A tryptophan lay near the middle of the binding site, on a helix that also presented a phenylalanine, a pair of arginines and a second tryptophan. The protein bearing it, and the target here, was the putative DCC family thiol-disulfide oxidoreductase YuxK from Actinomycetota.

Target sequence: MIAGRPLLVFDGDCAFCTTWARRGQRWLGLEHVEPWQFLDLDELGLTQDECEQAVQWVTDDGDHCAAEFAVIASLRHAGGVWAVLGSVMALPGIRQLAGVVYRLVAKYRHKLPGGTPACSLPRVDPD

The starting design was a minibinder of 93 residues: DRERLIRFARRFVRAITRIQRRMMRDFVRDFARELERRYYQSYNSYNSGGHPGDEEEEALAMLIMQYIMMLIIFIFMDIVMLLVAYALLRLAR

Predicted complex (target, then binder):
């Protein structure tokens, strides 16, 4: 499947990841948010391990970034107040703290209930 | 311009507060829907003689983790709001 860009890629087998990706899509107004299970990762330049470890942001140019950098990029894309939040998060010191928080959350997600079957995920409604 | 900076700070605080209210309303609705779903699921299991203990503990852990994430996001938003307001007020002096 080919998705539009910019694109936020999440792990569809992770219920926690799916819940927050969809919330982020609603709050930020992201146009394209898809689980990696529905995507051609080779075309995007991603690996399955990268997508399972952290959320990914694929830009219009085809570059990608992960974890706290993907969060920052998505906030800046959303504009307005979100862009201010993203720019503050990108500041030295704060960025590293965001990365630590992200990795702690990612570590404990394995203690959460099992994910949904990948085939059962609905496609994102833009609004 | 001092008055312009103060208006800008006020507009920023209002914008963040408005977004936080929308996010909280959305979160509470999702949280309430999930609690209702788990309650009916537990009720049906009880009537069938099931033991929902392990499933209920996993659901509680998920809900707690979601709440913690929401707290982290709101704390960050509040800190940014205060920092921006403080910076704008310093520039207005």

All structures and outcomes below were computed, and no affinity was measured.

The central tryptophan was the target's W20. The binder's first helix ran across target V81, W82 and V84 and on to W27, R26 and R23. Its second helix covered target F16 and W20, reaching the loop at L112 and P113 at one end and L85, V88 and M89 at the other. Each trial introduced mutations into the best design so far, called the template.

Trial 1 combined F12Y, F27Y and M77Y, and predicted binding worsened. Binder Y77 rested on target L85 as the methionine had, but Y12 left target V84 and Y27 only grazed target R23. Binder I16 and M62 also lost contacts, although M81 reached target L85. The added hydroxyl groups may have disturbed the packing, but no single mutation could be blamed.

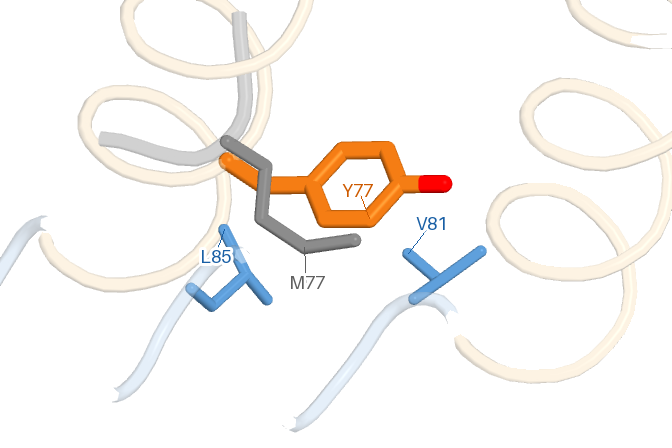
M77Y beside target V81 and L85, with the old side chain in gray, the new one in orange and target residues in blue. These views use one predicted model apiece and draw its polar contacts as dashes; the description keeps to bonds found in a majority of the models.

In trial 2, D26T, M62Q and V80N seemed, in the model, to diminish affinity. Binder D26 had formed a salt bridge with target R26 and a hydrogen bond with W27, and the uncharged threonine kept neither. Binder Q62 gave up the methionine's packing on target F16 and L112. Binder N80 stayed against target L85 and V88, though an amide is an unlikely match for such nonpolar neighbors.

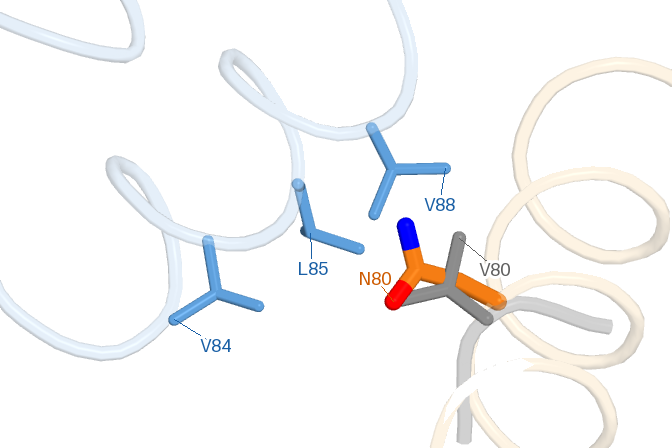
V80N with target V84, L85 and V88.

Where M23I, D26E and V80F were made, in trial 3, predicted affinity fell steeply. No reliable arrangement of the complex emerged, so the new contacts were unknown. In the template, binder M23 lay against target W27 and W82. A branched isoleucine there, a longer acid at 26 or a bulky ring at 80 could each have spoiled the fit.

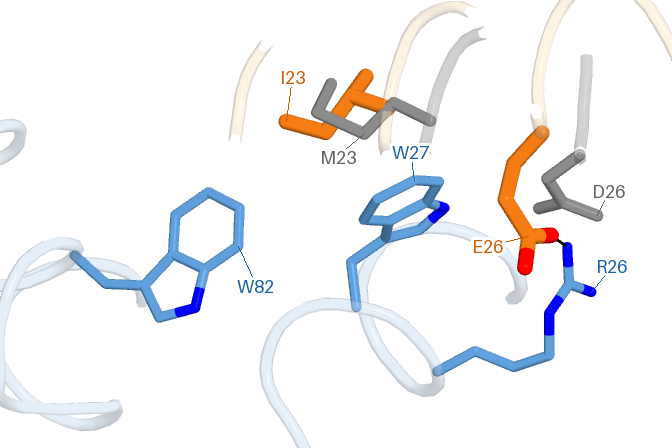
D26E and M23I near target R26, W27 and W82.

Trial 4 introduced D30N, M65I and Q66H, and next to the template this variant was predicted to bind far worse. It too could not be placed with confidence. The mutations removed the charge that paired binder D30 with target R23 and R26, the flexible chain that M65 laid across target F16, V105, Y108 and L112, and the amide by which Q66 hydrogen-bonded to target R23.

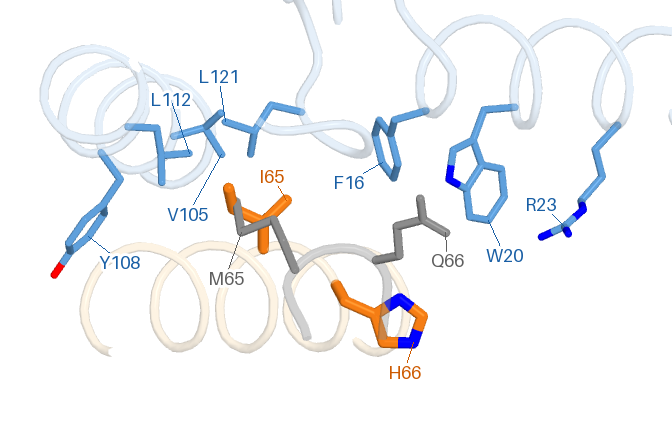
Q66H and M65I among target F16, W20, R23, V105, Y108 and L112.

For M23R, D30Q and V80F, in trial 5, the computed consequence was a large loss of binding. The model settled on no trustworthy complex. Binder position 23 had gained a positive charge and position 30 had lost a negative one, so repulsion from the target's R23 and R26 was a plausible cause. V80F was shared with trial 3 but had not been tested alone.

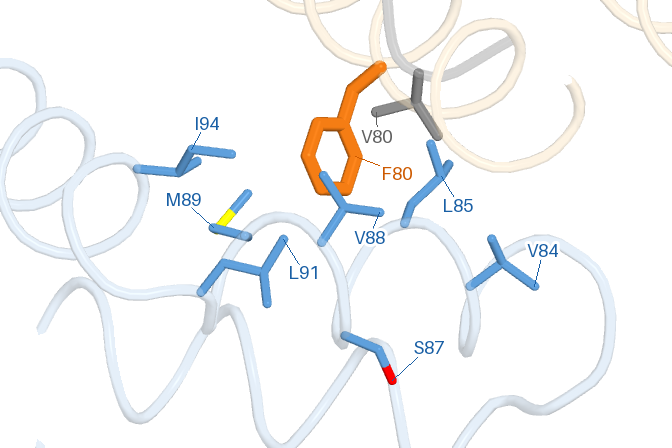
V80F, overlaid on the template's pose, with target V84, L85, V88 and M89.

F12W, D26I and F76K, in trial 6, appeared to cut predicted affinity sharply. The binder's position was again uncertain. Binder F76 had sat on target L85, V88 and M89, a hydrophobic patch with little to offer a charged lysine. Meanwhile, isoleucine at binder position 26 could form no salt bridge, and tryptophan added bulk at 12.

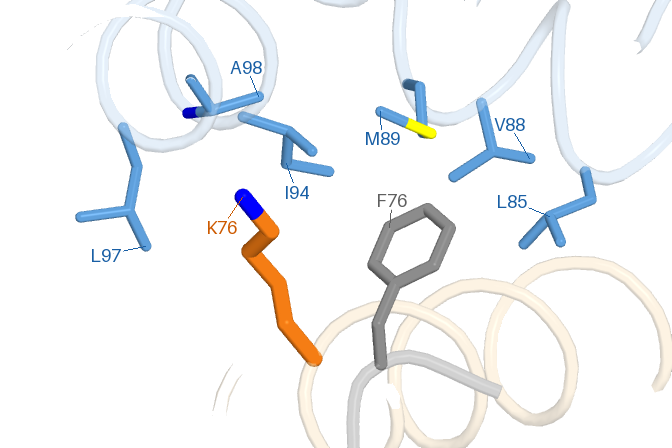
F76K with target L85, V88, M89 and I94.

With A15G, E58L and F76N in place for trial 7, modelled affinity slipped. Binder G15 merely brushed target V81, like the alanine before it, and L58 lay on target P113 as the glutamate had. The clear difference was at binder position 76, where the small, polar asparagine made no lasting contact. Uncovering the hydrophobic patch was the likeliest cost.

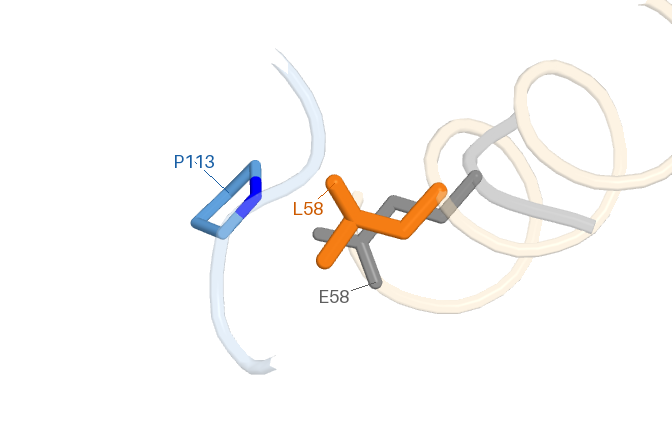
E58L beside target P113.

The variant of trial 8 carried F12Y, D30E and M62R, and was predicted to bind less well than the template. Binder Y12 stayed on target V84 this time, and E30 preserved the salt bridges to target R23 and R26. Binder R62, however, lost target F16 and only skimmed L112 and P113. Like glutamine earlier, a polar side chain seemed a poor substitute for methionine on this nonpolar surface.

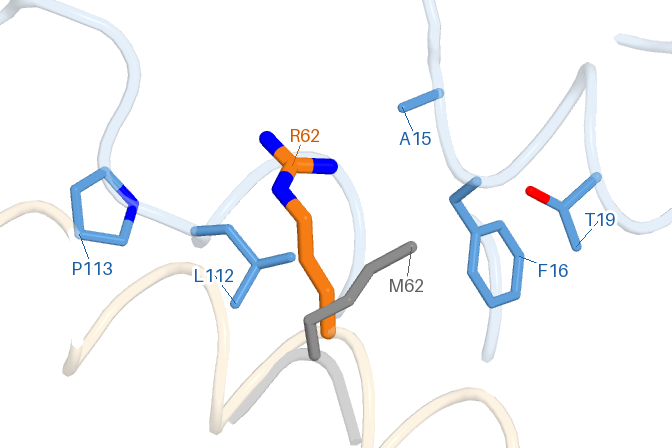
M62R with target A15, F16, T19, L112 and P113.

Trial 9 brought together R38F, N47L and M62F, and computed binding improved. Binder positions 38 and 47 had no persistent contact with the target before or after. Binder F62 packed against target A15 and F16, whereas methionine had touched F16 and L112. An aromatic ring beside the target's phenylalanine was a reasonable explanation, though the other mutations might have acted indirectly. This variant became the template.

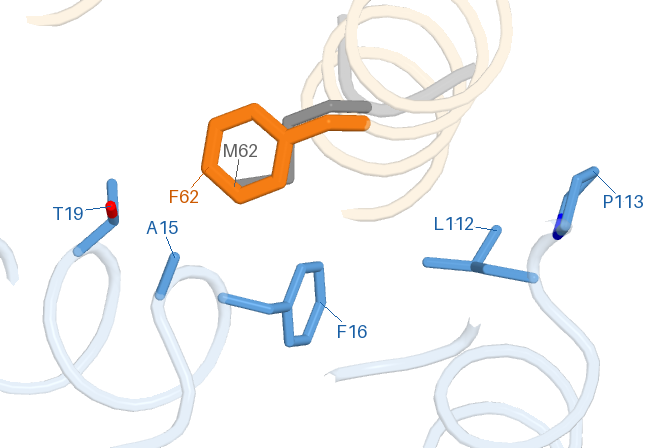
M62F with target A15, F16, T19, L112 and P113.

In trial 10, I16R, I19L and F27Y seemed to weaken predicted binding greatly. Binder R16 still touched target V81, and L19 still met V81 and W82, while Y27 again made only glancing contact with target R23. These modest changes did not explain so large a loss. Placing an arginine's charge against a valine may have contributed.

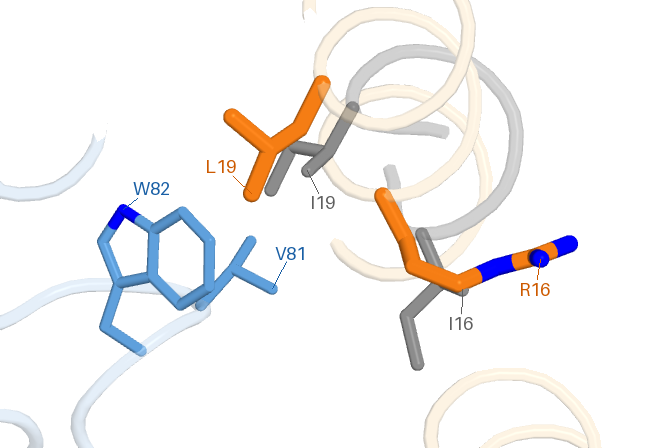
I19L and I16R against target V81 and W82.

Where trial 11 made R22Q, A61I and V80K, expected affinity dropped a long way. The model gave no dependable placement. Binder R22 and A61 had been at the fringe of the interface, the former near target W27 and W82 and the latter near L112. V80K, by contrast, put a long, charged side chain where valine had packed on target L85 and V88, making it the natural suspect.

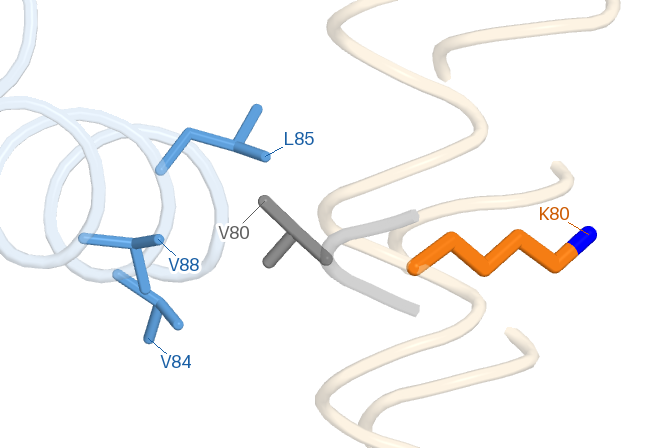
V80K, overlaid on the template's pose, with target V84, L85 and V88.

Trial 12 tested S42L, E55Q and Q66N, and the variant was predicted to bind better than the template. Binder positions 42 and 55 remained without steady contacts. In the template, binder Q66 hydrogen-bonded to target W20 and R23 and packed on W20. The asparagine kept those hydrogen bonds but packed on target F16 instead. The shorter amide may have fitted more snugly, although its effect was not isolated. All three mutations passed into the new template.

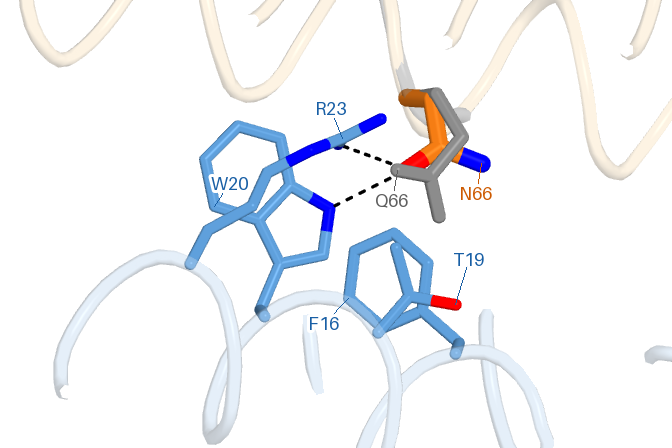
Q66N among target F16, T19, W20 and R23.

Under F12Y, A15G and V80S, in trial 13, predicted binding held about level. Binder Y12 touched target V81 as well as V84, and G15 remained peripheral. Binder S80 kept target V88 but lost L85, which binder I16 now reached. Position 80 thus appeared to tolerate a small polar residue, at least in this company. With no clear gain, the template was retained.

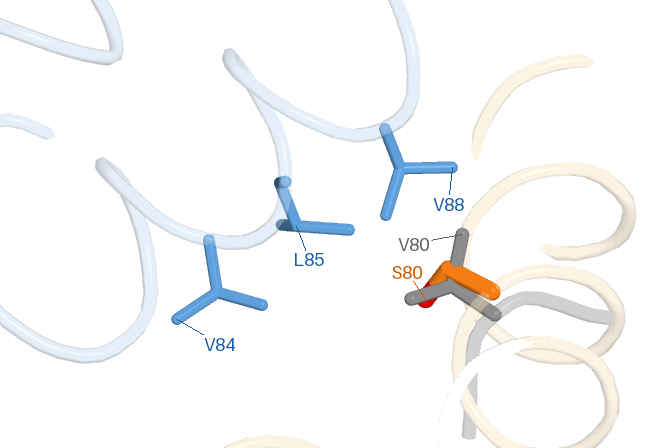
V80S with target V84, L85 and V88.

D26N, I72V and F76M, in trial 14, appeared to lower computed affinity. Binder N26, similar to aspartate in shape but neutral, lost the salt bridge to target R26 and the hydrogen bond to W27. The shorter V72 scarcely reached target V101, and M76, although hydrophobic, did not hold the patch that phenylalanine had covered. Binder N66 also lost its bond to target R23.

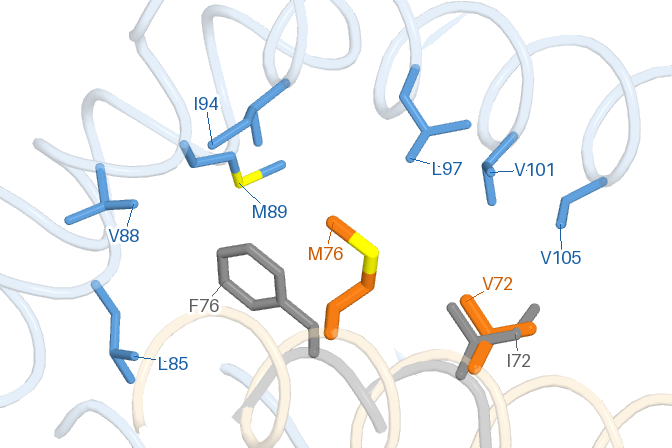
F76M and I72V with target L85, V88, M89 and V101.

Where E58K, M70E and F76S were introduced, in trial 15, modelled affinity fell heavily. Binder K58 still lay on target P113 despite the reversed charge. Binder E70 largely withdrew from target W20 and W27, whose rings had been in contact with methionine, and S76 left the hydrophobic patch. The disturbance spread to the binder's first helix, where D30 lost its salt bridge to target R26 and both M23 and F27 lost packing.

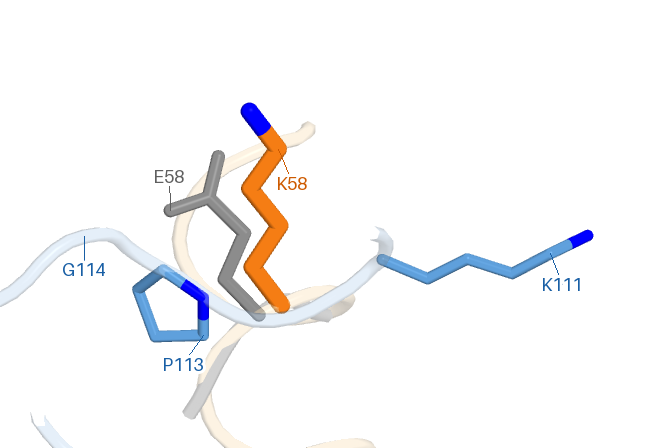
E58K near target K111, P113 and G114.

In trial 16, the F62P, M70F and F76M variant was predicted to bind worse than the template. Binder F70 kept the packing on target W20 and W27, but P62 lost target A15 and F16, and M76 again found no stable partner. Proline lacks a backbone amide hydrogen and may have distorted the second helix. Consistent with this, binder N66 lost target F16 and R23, and I72 lost target V101.

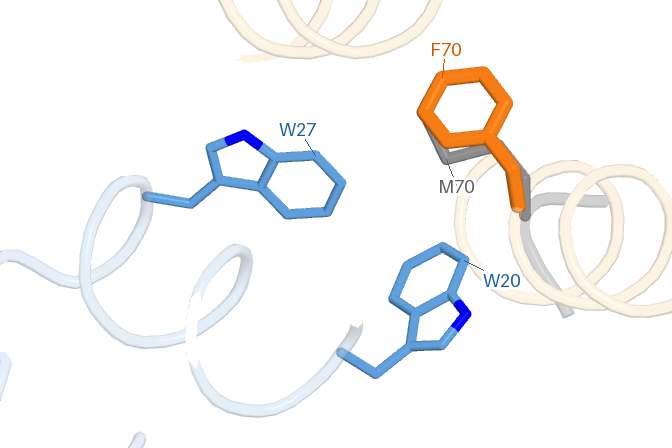
M70F against target W20 and W27.

Trial 17 combined R22E, F27M and E58I, and computed binding declined. In this template, binder R22 donated a hydrogen bond to the backbone of target W27, a role glutamate could not fill. Binder M27 kept target R23 but lost the phenylalanine's contact with W20, and binder M23 slipped off target W82. Binder I58 still met target P113, suggesting that the cost arose in the first helix.

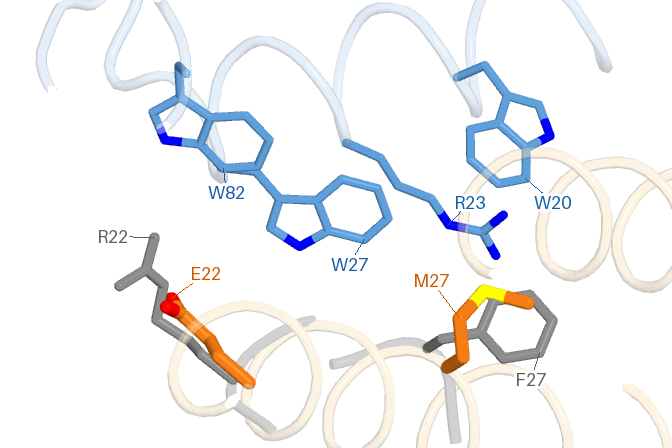
F27M and R22E with target W20, R23, W27 and W82.

The best design overall was that of trial 12, which carried R38F, S42L, N47L, E55Q, M62F and Q66N. Its interface was modelled with confidence, and it was predicted to bind better than the starting design.

Final sequence: DRERLIRFARRFVRAITRIQRRMMRDFVRDFARELERFYYQLYNSYLSGGHPGDQEEEALAFLIMNYIMMLIIFIFMDIVMLLVAYALLRLAR

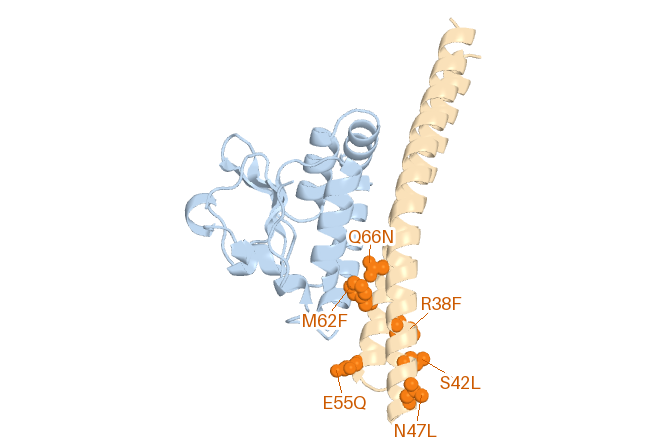
The whole final complex, with the target in pale blue, the binder in pale orange and the side chains that differ from the start as orange spheres.

Because mutations always came in groups, the preferences of individual positions remained inferences. At the center of the site, the predictions favored nonpolar cover for the target's aromatic residues: phenylalanine at binder position 62 against target A15 and F16, and methionines at 23, 65, 69 and 70, with I73, over target F16, W20, W27 and W82. Among these, a short amide at binder position 66 hydrogen-bonded to target W20 and R23. Beside them, the predictions favored aspartates at binder positions 26 and 30 facing target R23 and R26, phenylalanine at 27, and arginine at 22 for the backbone of target W27.

On the hydrophobic flank, they favored phenylalanine at binder position 76 on target L85, V88 and M89, since every variant that replaced it fared worse. They also favored a small residue at 80, valine or possibly serine, and the retention of isoleucines at 16, 19 and 72. Binder position 58 touched target P113 with every side chain tried, though no replacement accompanied a gain. The changes to avoid, on these predictions, were loss of negative charge opposite the target's arginines, polar residues or proline at binder position 62, bulk at 80, and charged side chains at 16, 23, 70, 76 or 80, where the target offered mainly nonpolar surface.